# Fitting a nanobody to a glycine loop and an acidic helix

Glycine offers a binder no side chain to grip, and acidic side chains are costly to pull out of water. One site on the nucleoid-associated protein ENO03_03250, from unclassified Candidatus Aminicenantes, posed both problems: a run of glycines lay beside a helix that mixed carboxylates with hydrophobic residues.

The target sequence: MKNVMDLQKMLRSAKEMQDRLQKELAALRLEGSSGGGMVSVVLDGHKALKSIRVEPEVVNRDEVEMLQDLIVAAFNDAAAKVDEALAEKLGGLGAGLKIPGLG

The starting nanobody: DVQLVESGGGLVQPGGSLRLSCAASGFTVSDSTMGWFRQAPGKEREFIGAISWKTGRAYYAVSEKGRFTISRDNSKNTLYLQMNSLRPEDTAVYYCAAGLKLADFDPGGFIDYWGQGTLVTVSS

Each mutant was built on the working design, the best sequence up to that point, and compared with it. All structures and binding outcomes here were predicted by computer rather than measured. Numbering runs sequentially along each chain, not by an antibody scheme, and every replacement was in the binder.

## CDR2 and the target's loops

The first mutant combined Arg57→Tyr and Tyr59→Asn in CDR2. Arg57 had rested against the target's Asn60, while Tyr59 had hydrogen-bonded to that residue and touched the target's Glu57, Val58 and Met66. The variant probably bound far less strongly, according to the prediction. It had no reliable placement on the target, and the effects of the two replacements could not be separated.

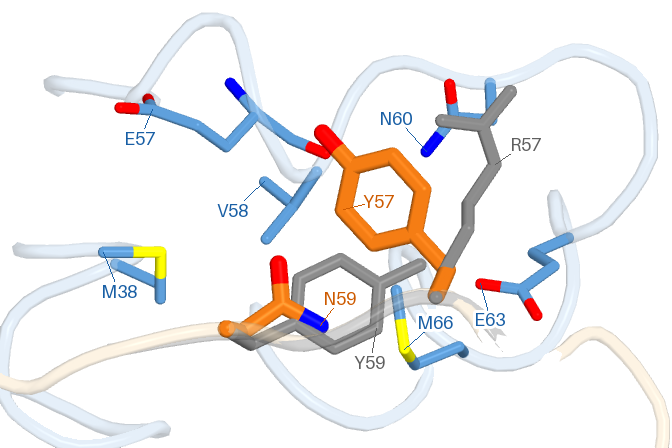
Arg57→Tyr and Tyr59→Asn are laid onto the earlier pose, with old side chains gray, new ones orange, and target residues, including Val58, Asn60 and Met66, blue. Only one of the repeated predictions is pictured each time, with dashes for its possible hydrogen bonds; the text follows the consensus of the predictions, so the two can differ.

Arg57→Glu reversed the charge beside the target's Asn60. Predicted binding deteriorated sharply, and no convincing complex emerged. With the target's Glu57 and Glu63 nearby, repulsion between carboxylates was a plausible cause.

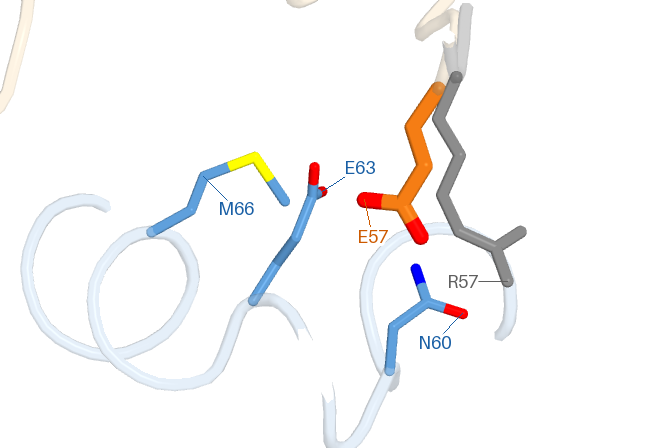
Arg57→Glu is overlaid on the earlier pose beside target Asn60, Glu63 and Met66.

Tyr59→Asn was next paired with Asp106→Tyr in CDR3. Tyr59 had reached the target's Val58 and Met66, and Asp106 had touched target Ser34 while hydrogen-bonding to the backbone of Gly35 and Gly36. Carrying both replacements, the binder was expected to attach far less firmly. Its position became uncertain, perhaps from losing one ring, crowding the glycine loop with another, or both.

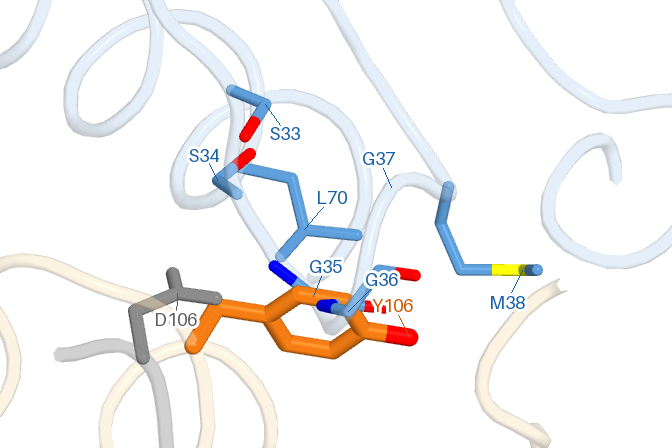
Asp106→Tyr is superimposed on the earlier pose near target Ser34, Gly35 and Gly36.

## CDR1 and the CDR2 contact patch

Ser32→Tyr changed a CDR1 residue that had made no lasting contact with the target. The mutation greatly boosted predicted affinity and entered the working design. Tyr32 made no lasting contact either, so direct interactions did not explain the gain. The ring may have supported the neighboring binder loops, though that was only an inference.

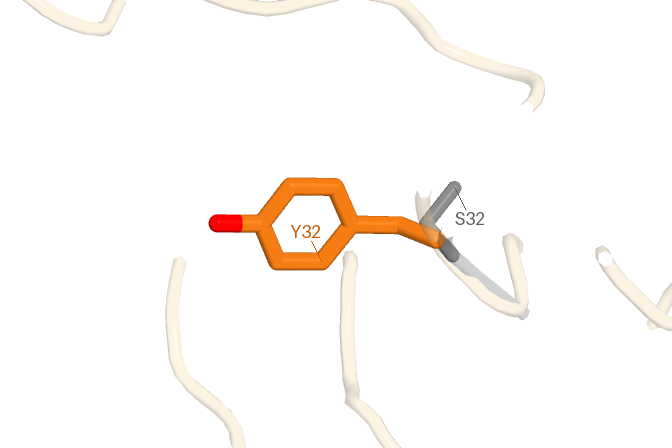
Ser32→Tyr is shown with no target residue close enough to draw.

Tyr59→Asp and Asp106→Glu followed together. In the new working design, Tyr59 lay against the target's Met38, Val58 and Met66 and hydrogen-bonded to its Glu63, while Asp106 still held the glycine loop. In the presence of this pair, modelled binding appeared greatly diminished, with no dependable docking. A carboxylate seemed ill suited to a greasy patch edged with acids, but the longer side chain at 106 could also have contributed.

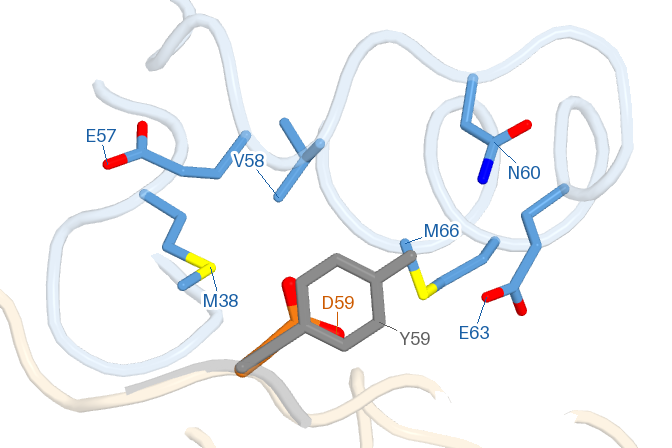
Tyr59→Asp is laid onto the earlier pose among target Met38, Val58, Glu63 and Met66.

Tyr59→Ser, made alone, kept a hydroxyl but removed the ring from that same patch. This variant was predicted to bind far less strongly and found no clear resting place. Serine was probably too short either to cover the hydrophobic side chains or to put its hydroxyl where tyrosine's had been.

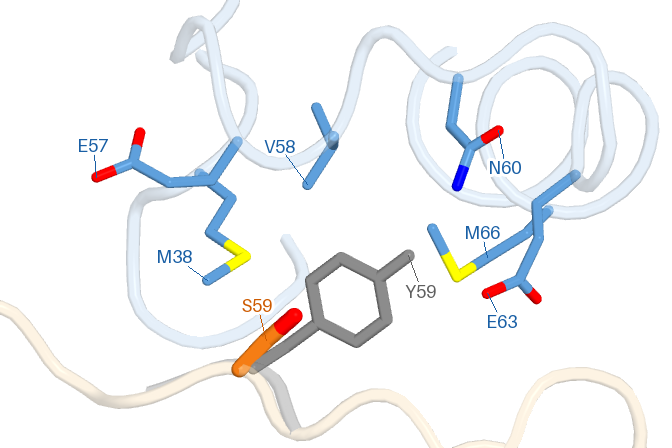
Tyr59→Ser is overlaid on the earlier pose with target Met38, Val58, Glu63 and Met66.

Tyr59→Ala came with Ala103→Tyr, taking the ring off that patch and adding one where Ala103 had met the target's Asp69 and Leu70. Computed binding deteriorated severely, leaving no trustworthy arrangement to inspect. The result fitted a need for Tyr59, although crowding at the helix was also possible.

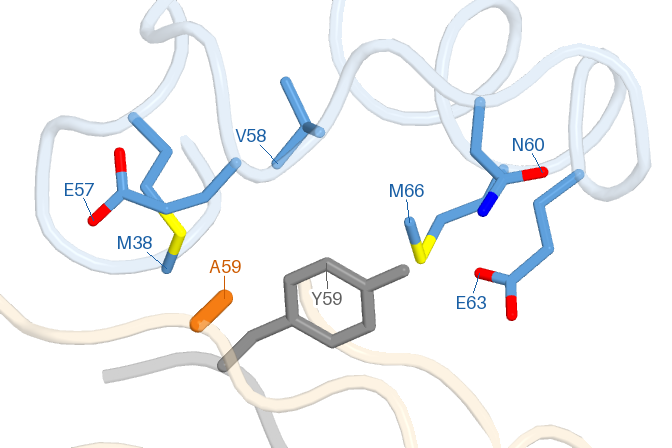
Tyr59→Ala is shown with target Met38, Val58 and Met66.

## Around the glycine loop

Asp106→Ser was combined with Gly108→Thr. Asp106 had touched the target's Ser34 and bonded to the backbone of its Gly35 and Gly36, whereas Gly108 had no regular partner. With these replacements, the binder was expected to attach about as firmly as before, and neither was kept. Ser106 retained the Ser34 and Gly35 interactions but not the bond to Gly36. Thr108 reached the target's Asn76 and Asp77, and binder Pro107 also met Asp77, so the added contacts brought no evident net benefit.

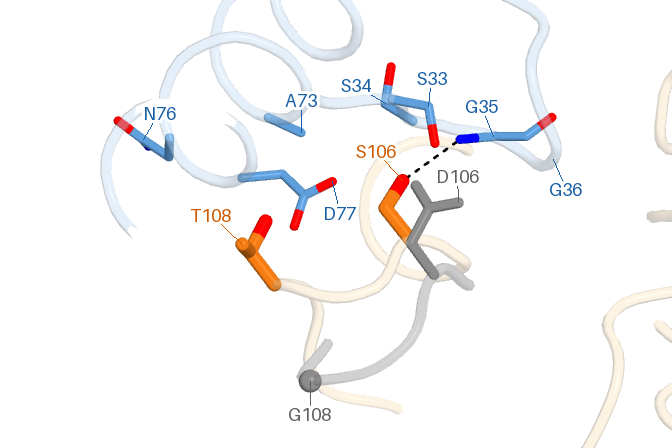
Asp106→Ser and Gly108→Thr appear with target Ser34, Gly35, Asn76 and Asp77.

Another mutant joined Asp106→Ser, at the glycine loop, to Ser52→Ile, where the CDR2 serine had hydrogen-bonded to the target's Glu63. The pair boosted predicted affinity, and both were carried forward. Ile52 only grazed target Met66, Ser106 held target Ser34 and Gly35, and binder Pro107 again met target Asp77. The binder's Thr55 lost contact with Glu63, and its Tyr59 stopped hydrogen-bonding there too. Leaving that carboxylate to water may have helped, but neither replacement could be credited alone.

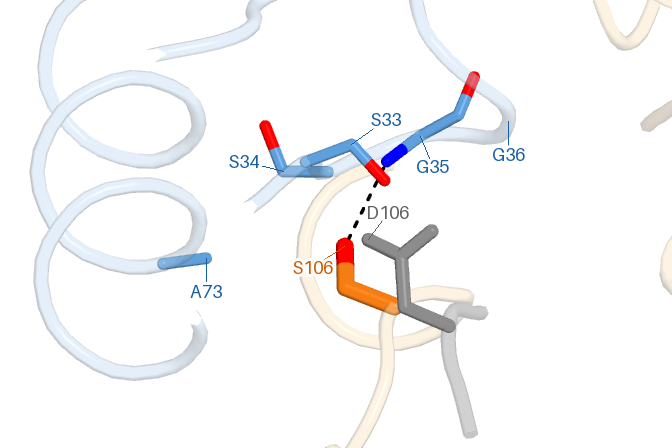
Asp106→Ser is shown beside target Ser34, Gly35 and Gly36.

## The acidic helix and the interface margins

Lys101→Arg altered the CDR3 residue that formed a salt bridge with the target's Asp69. With arginine present, modelled binding appeared essentially unaffected, and lysine stayed. Arg101 kept the bridge and also leaned against Asp69, suggesting that either positive group could serve.

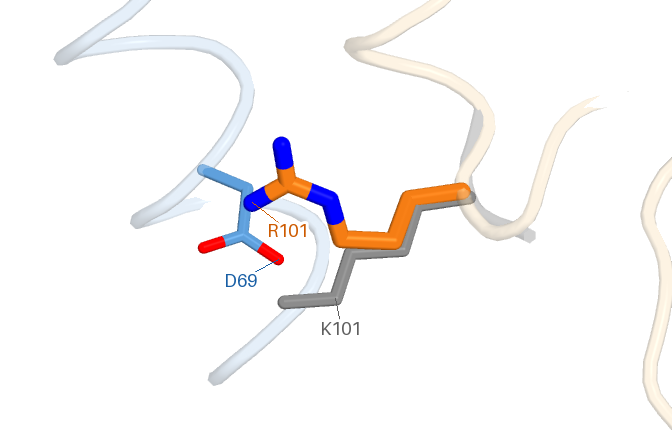
Lys101→Arg is drawn with target Asp69.

Val29→Leu lengthened a CDR1 side chain that had no consistent target contact. The variant was predicted to bind about as strongly and was not adopted. Leu29 likewise stayed off the target, and the modest hydrophobic exchange presumably disturbed little.

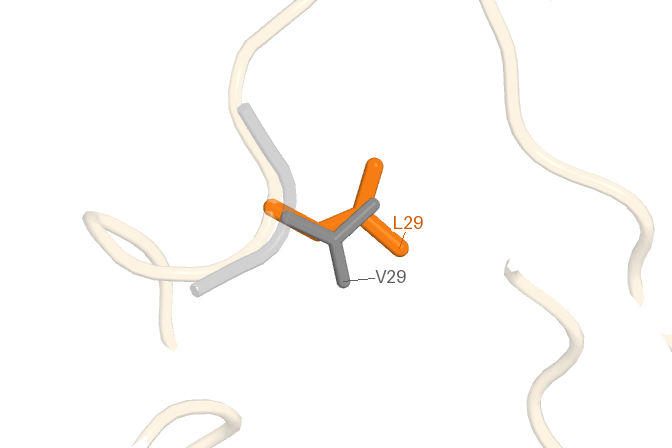
Val29→Leu appears without target residues, none being near enough to draw.

Pro107→Tyr replaced the CDR3 proline lying against the target's Asp77. Predicted binding deteriorated, even though Tyr107 touched both Asp77 and Ala80 of the target. Proline restricts the backbone, and its hold on the loop's shape may have been worth more than the extra reach.

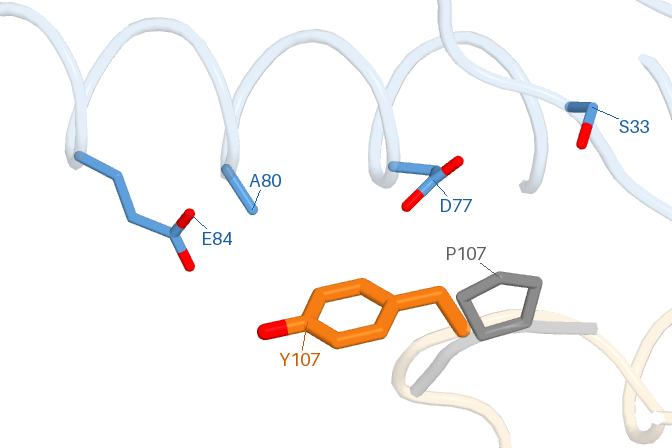
Pro107→Tyr is shown near target Asp77, Ala80 and Glu84.

Arg57→Ser shortened the CDR2 residue that by then hydrogen-bonded to the backbone of the target's Glu57. Carrying serine, the binder was expected to attach with similar firmness, and the working design kept arginine. Ser57 had no stable target contact, so the bond seemed dispensable. The earlier glutamate result may therefore have reflected added negative charge more than lost arginine, though the background sequences differed.

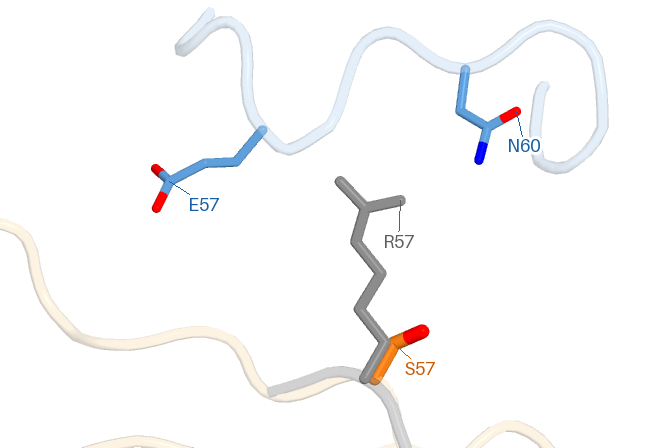
Arg57→Ser is drawn beside target Glu57 and Asn60.

## CDR3 and the helix face

Ala103→Leu enlarged the side chain nestled against the target's Asp69 and Leu70. The mutation severely compromised predicted affinity. Leu103 still touched Asp69 but lost Leu70, and binder Lys101 gained a salt bridge to target Glu65. The extra bulk probably shifted CDR3 out of its close fit on the helix.

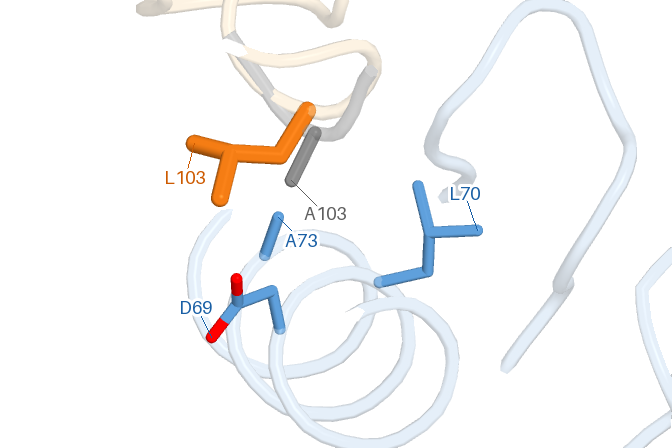
Ala103→Leu appears with target Asp69, Leu70 and Ala73.

Lys101→Met and Leu102→Tyr changed adjacent residues: the lysine had paired with the target's Asp69, and the leucine had sat against its Met66 and Leu70. In their presence, computed binding appeared much diminished, and the complex had no well-defined geometry. The missing charge, the larger and more polar ring, or both could have been responsible.

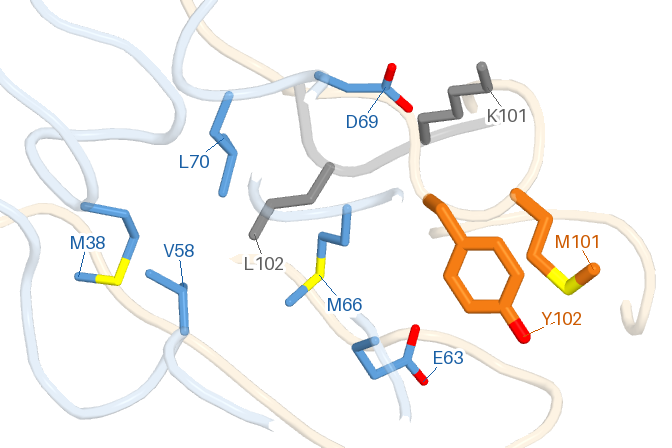
Lys101→Met and Leu102→Tyr are laid onto the earlier pose by target Met66, Asp69 and Leu70.

Leu102→Trp and Pro107→Leu altered, respectively, the contact with target Met66 and Leu70 and the one with target Asp77. In the prediction, this variant bound far less strongly and could not be placed reliably. Tryptophan may have been too large for the leucine's space, but the simultaneous loss of proline left the cause open.

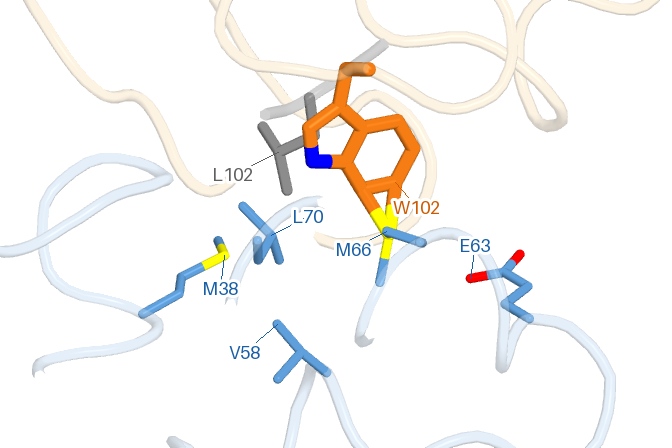
Leu102→Trp is shown among target Met38, Val58, Met66 and Leu70.

## Across CDR2 and CDR3

Ser106→Tyr put a ring where serine had touched the target's Ser34 and bonded to its Gly35 backbone. Modelled binding deteriorated steeply, with no credible bound arrangement. Since aspartate and serine had both fitted here, a close approach to the glycine loop seemed to call for a short polar side chain.

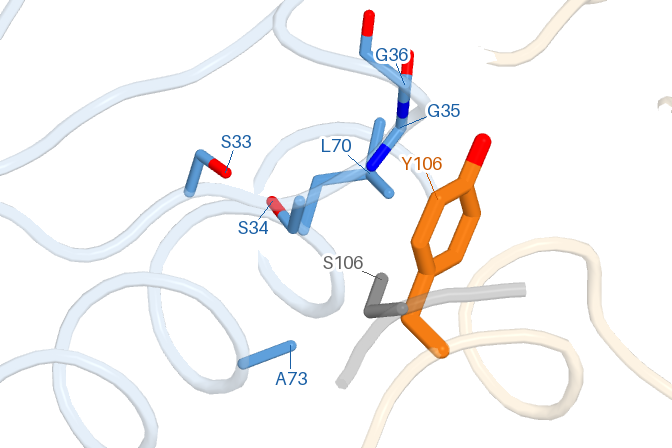
Ser106→Tyr is drawn with target Ser34, Gly35, Gly36 and Leu70.

Ile52→Leu was paired with Asp112→Tyr. Ile52 had just brushed the target's Met66, and Asp112 in CDR3 had no persistent target contact. Carrying both, the binder was expected to attach with roughly equal firmness, so neither was retained. Leu52 settled more fully against Met66 while Tyr112 stayed clear of the target, hinting that these positions had some latitude.

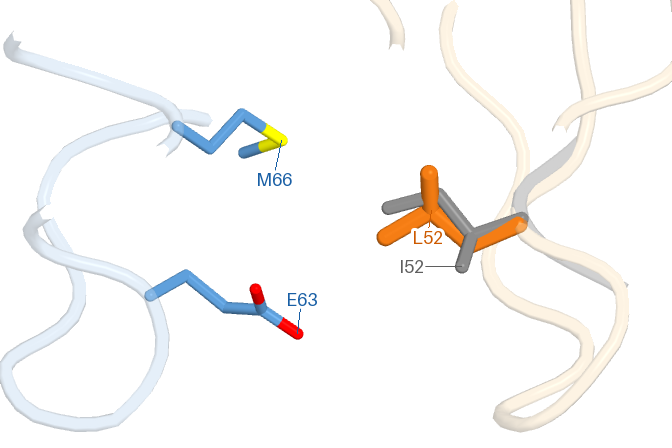
Ile52→Leu appears beside target Glu63 and Met66.

Ala103→Ile placed a branched side chain where the methyl group had met the target's Asp69 and Leu70. The mutation heavily compromised predicted affinity. Ile103 touched target Asp69 and Ala73 but, like leucine, lost Leu70. Size apparently mattered more here than added hydrophobicity.

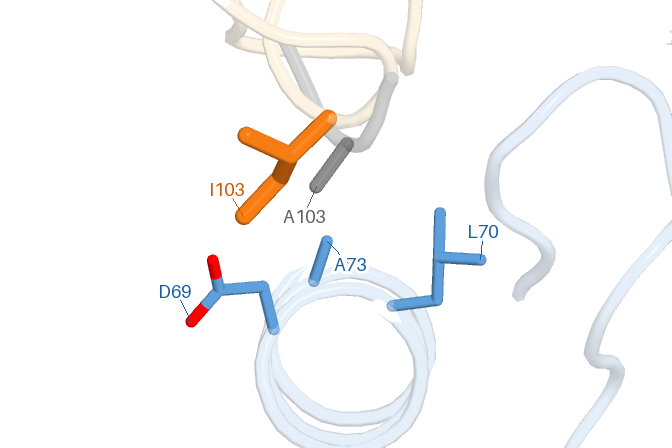
Ala103→Ile is shown with target Asp69, Leu70 and Ala73.

## The whole interface

The best design carried Ser32→Tyr, Ser52→Ile and Asp106→Ser. It was predicted to bind far better than the start, and its modelled interface was moderately confident.

Its sequence: DVQLVESGGGLVQPGGSLRLSCAASGFTVSDYTMGWFRQAPGKEREFIGAIIWKTGRAYYAVSEKGRFTISRDNSKNTLYLQMNSLRPEDTAVYYCAAGLKLADFSPGGFIDYWGQGTLVTVSS

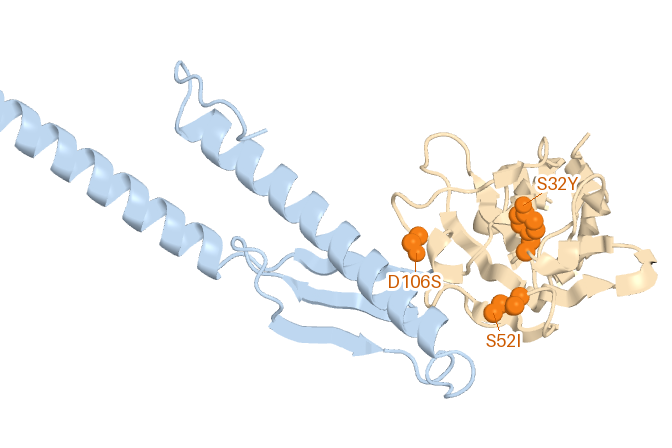
The final complex shows the target in pale blue, the binder in pale orange, and side chains that differ from the start as orange spheres.

The predictions favored a binder that covered the hydrophobic patch and fitted closely to the helix. That meant an aromatic Tyr59 over the target's Val58 and Met66, an aliphatic Leu102 against its Met66 and Leu70, and a small Ala103 beside its Asp69 and Leu70. Either lysine or arginine at binder position 101 paired with target Asp69, and proline was preferred to tyrosine at 107, beside target Asp77.

At the glycine loop, the predictions favored backbone recognition. A short polar residue at binder position 106 bonded to target Gly35, while framework Val62 made a backbone hydrogen bond with target Gly36, flanked by the binder's Phe47 and Ala61. Tyrosine at binder position 32 helped without steady contact, and isoleucine at 52 did well alongside Ser106.

The changes to avoid, by these predictions, were removing the ring at binder position 59, adding negative charge at 57, and putting bulk at 103 or 106. Large aromatics at 102 also looked risky, though they were only tried with other replacements.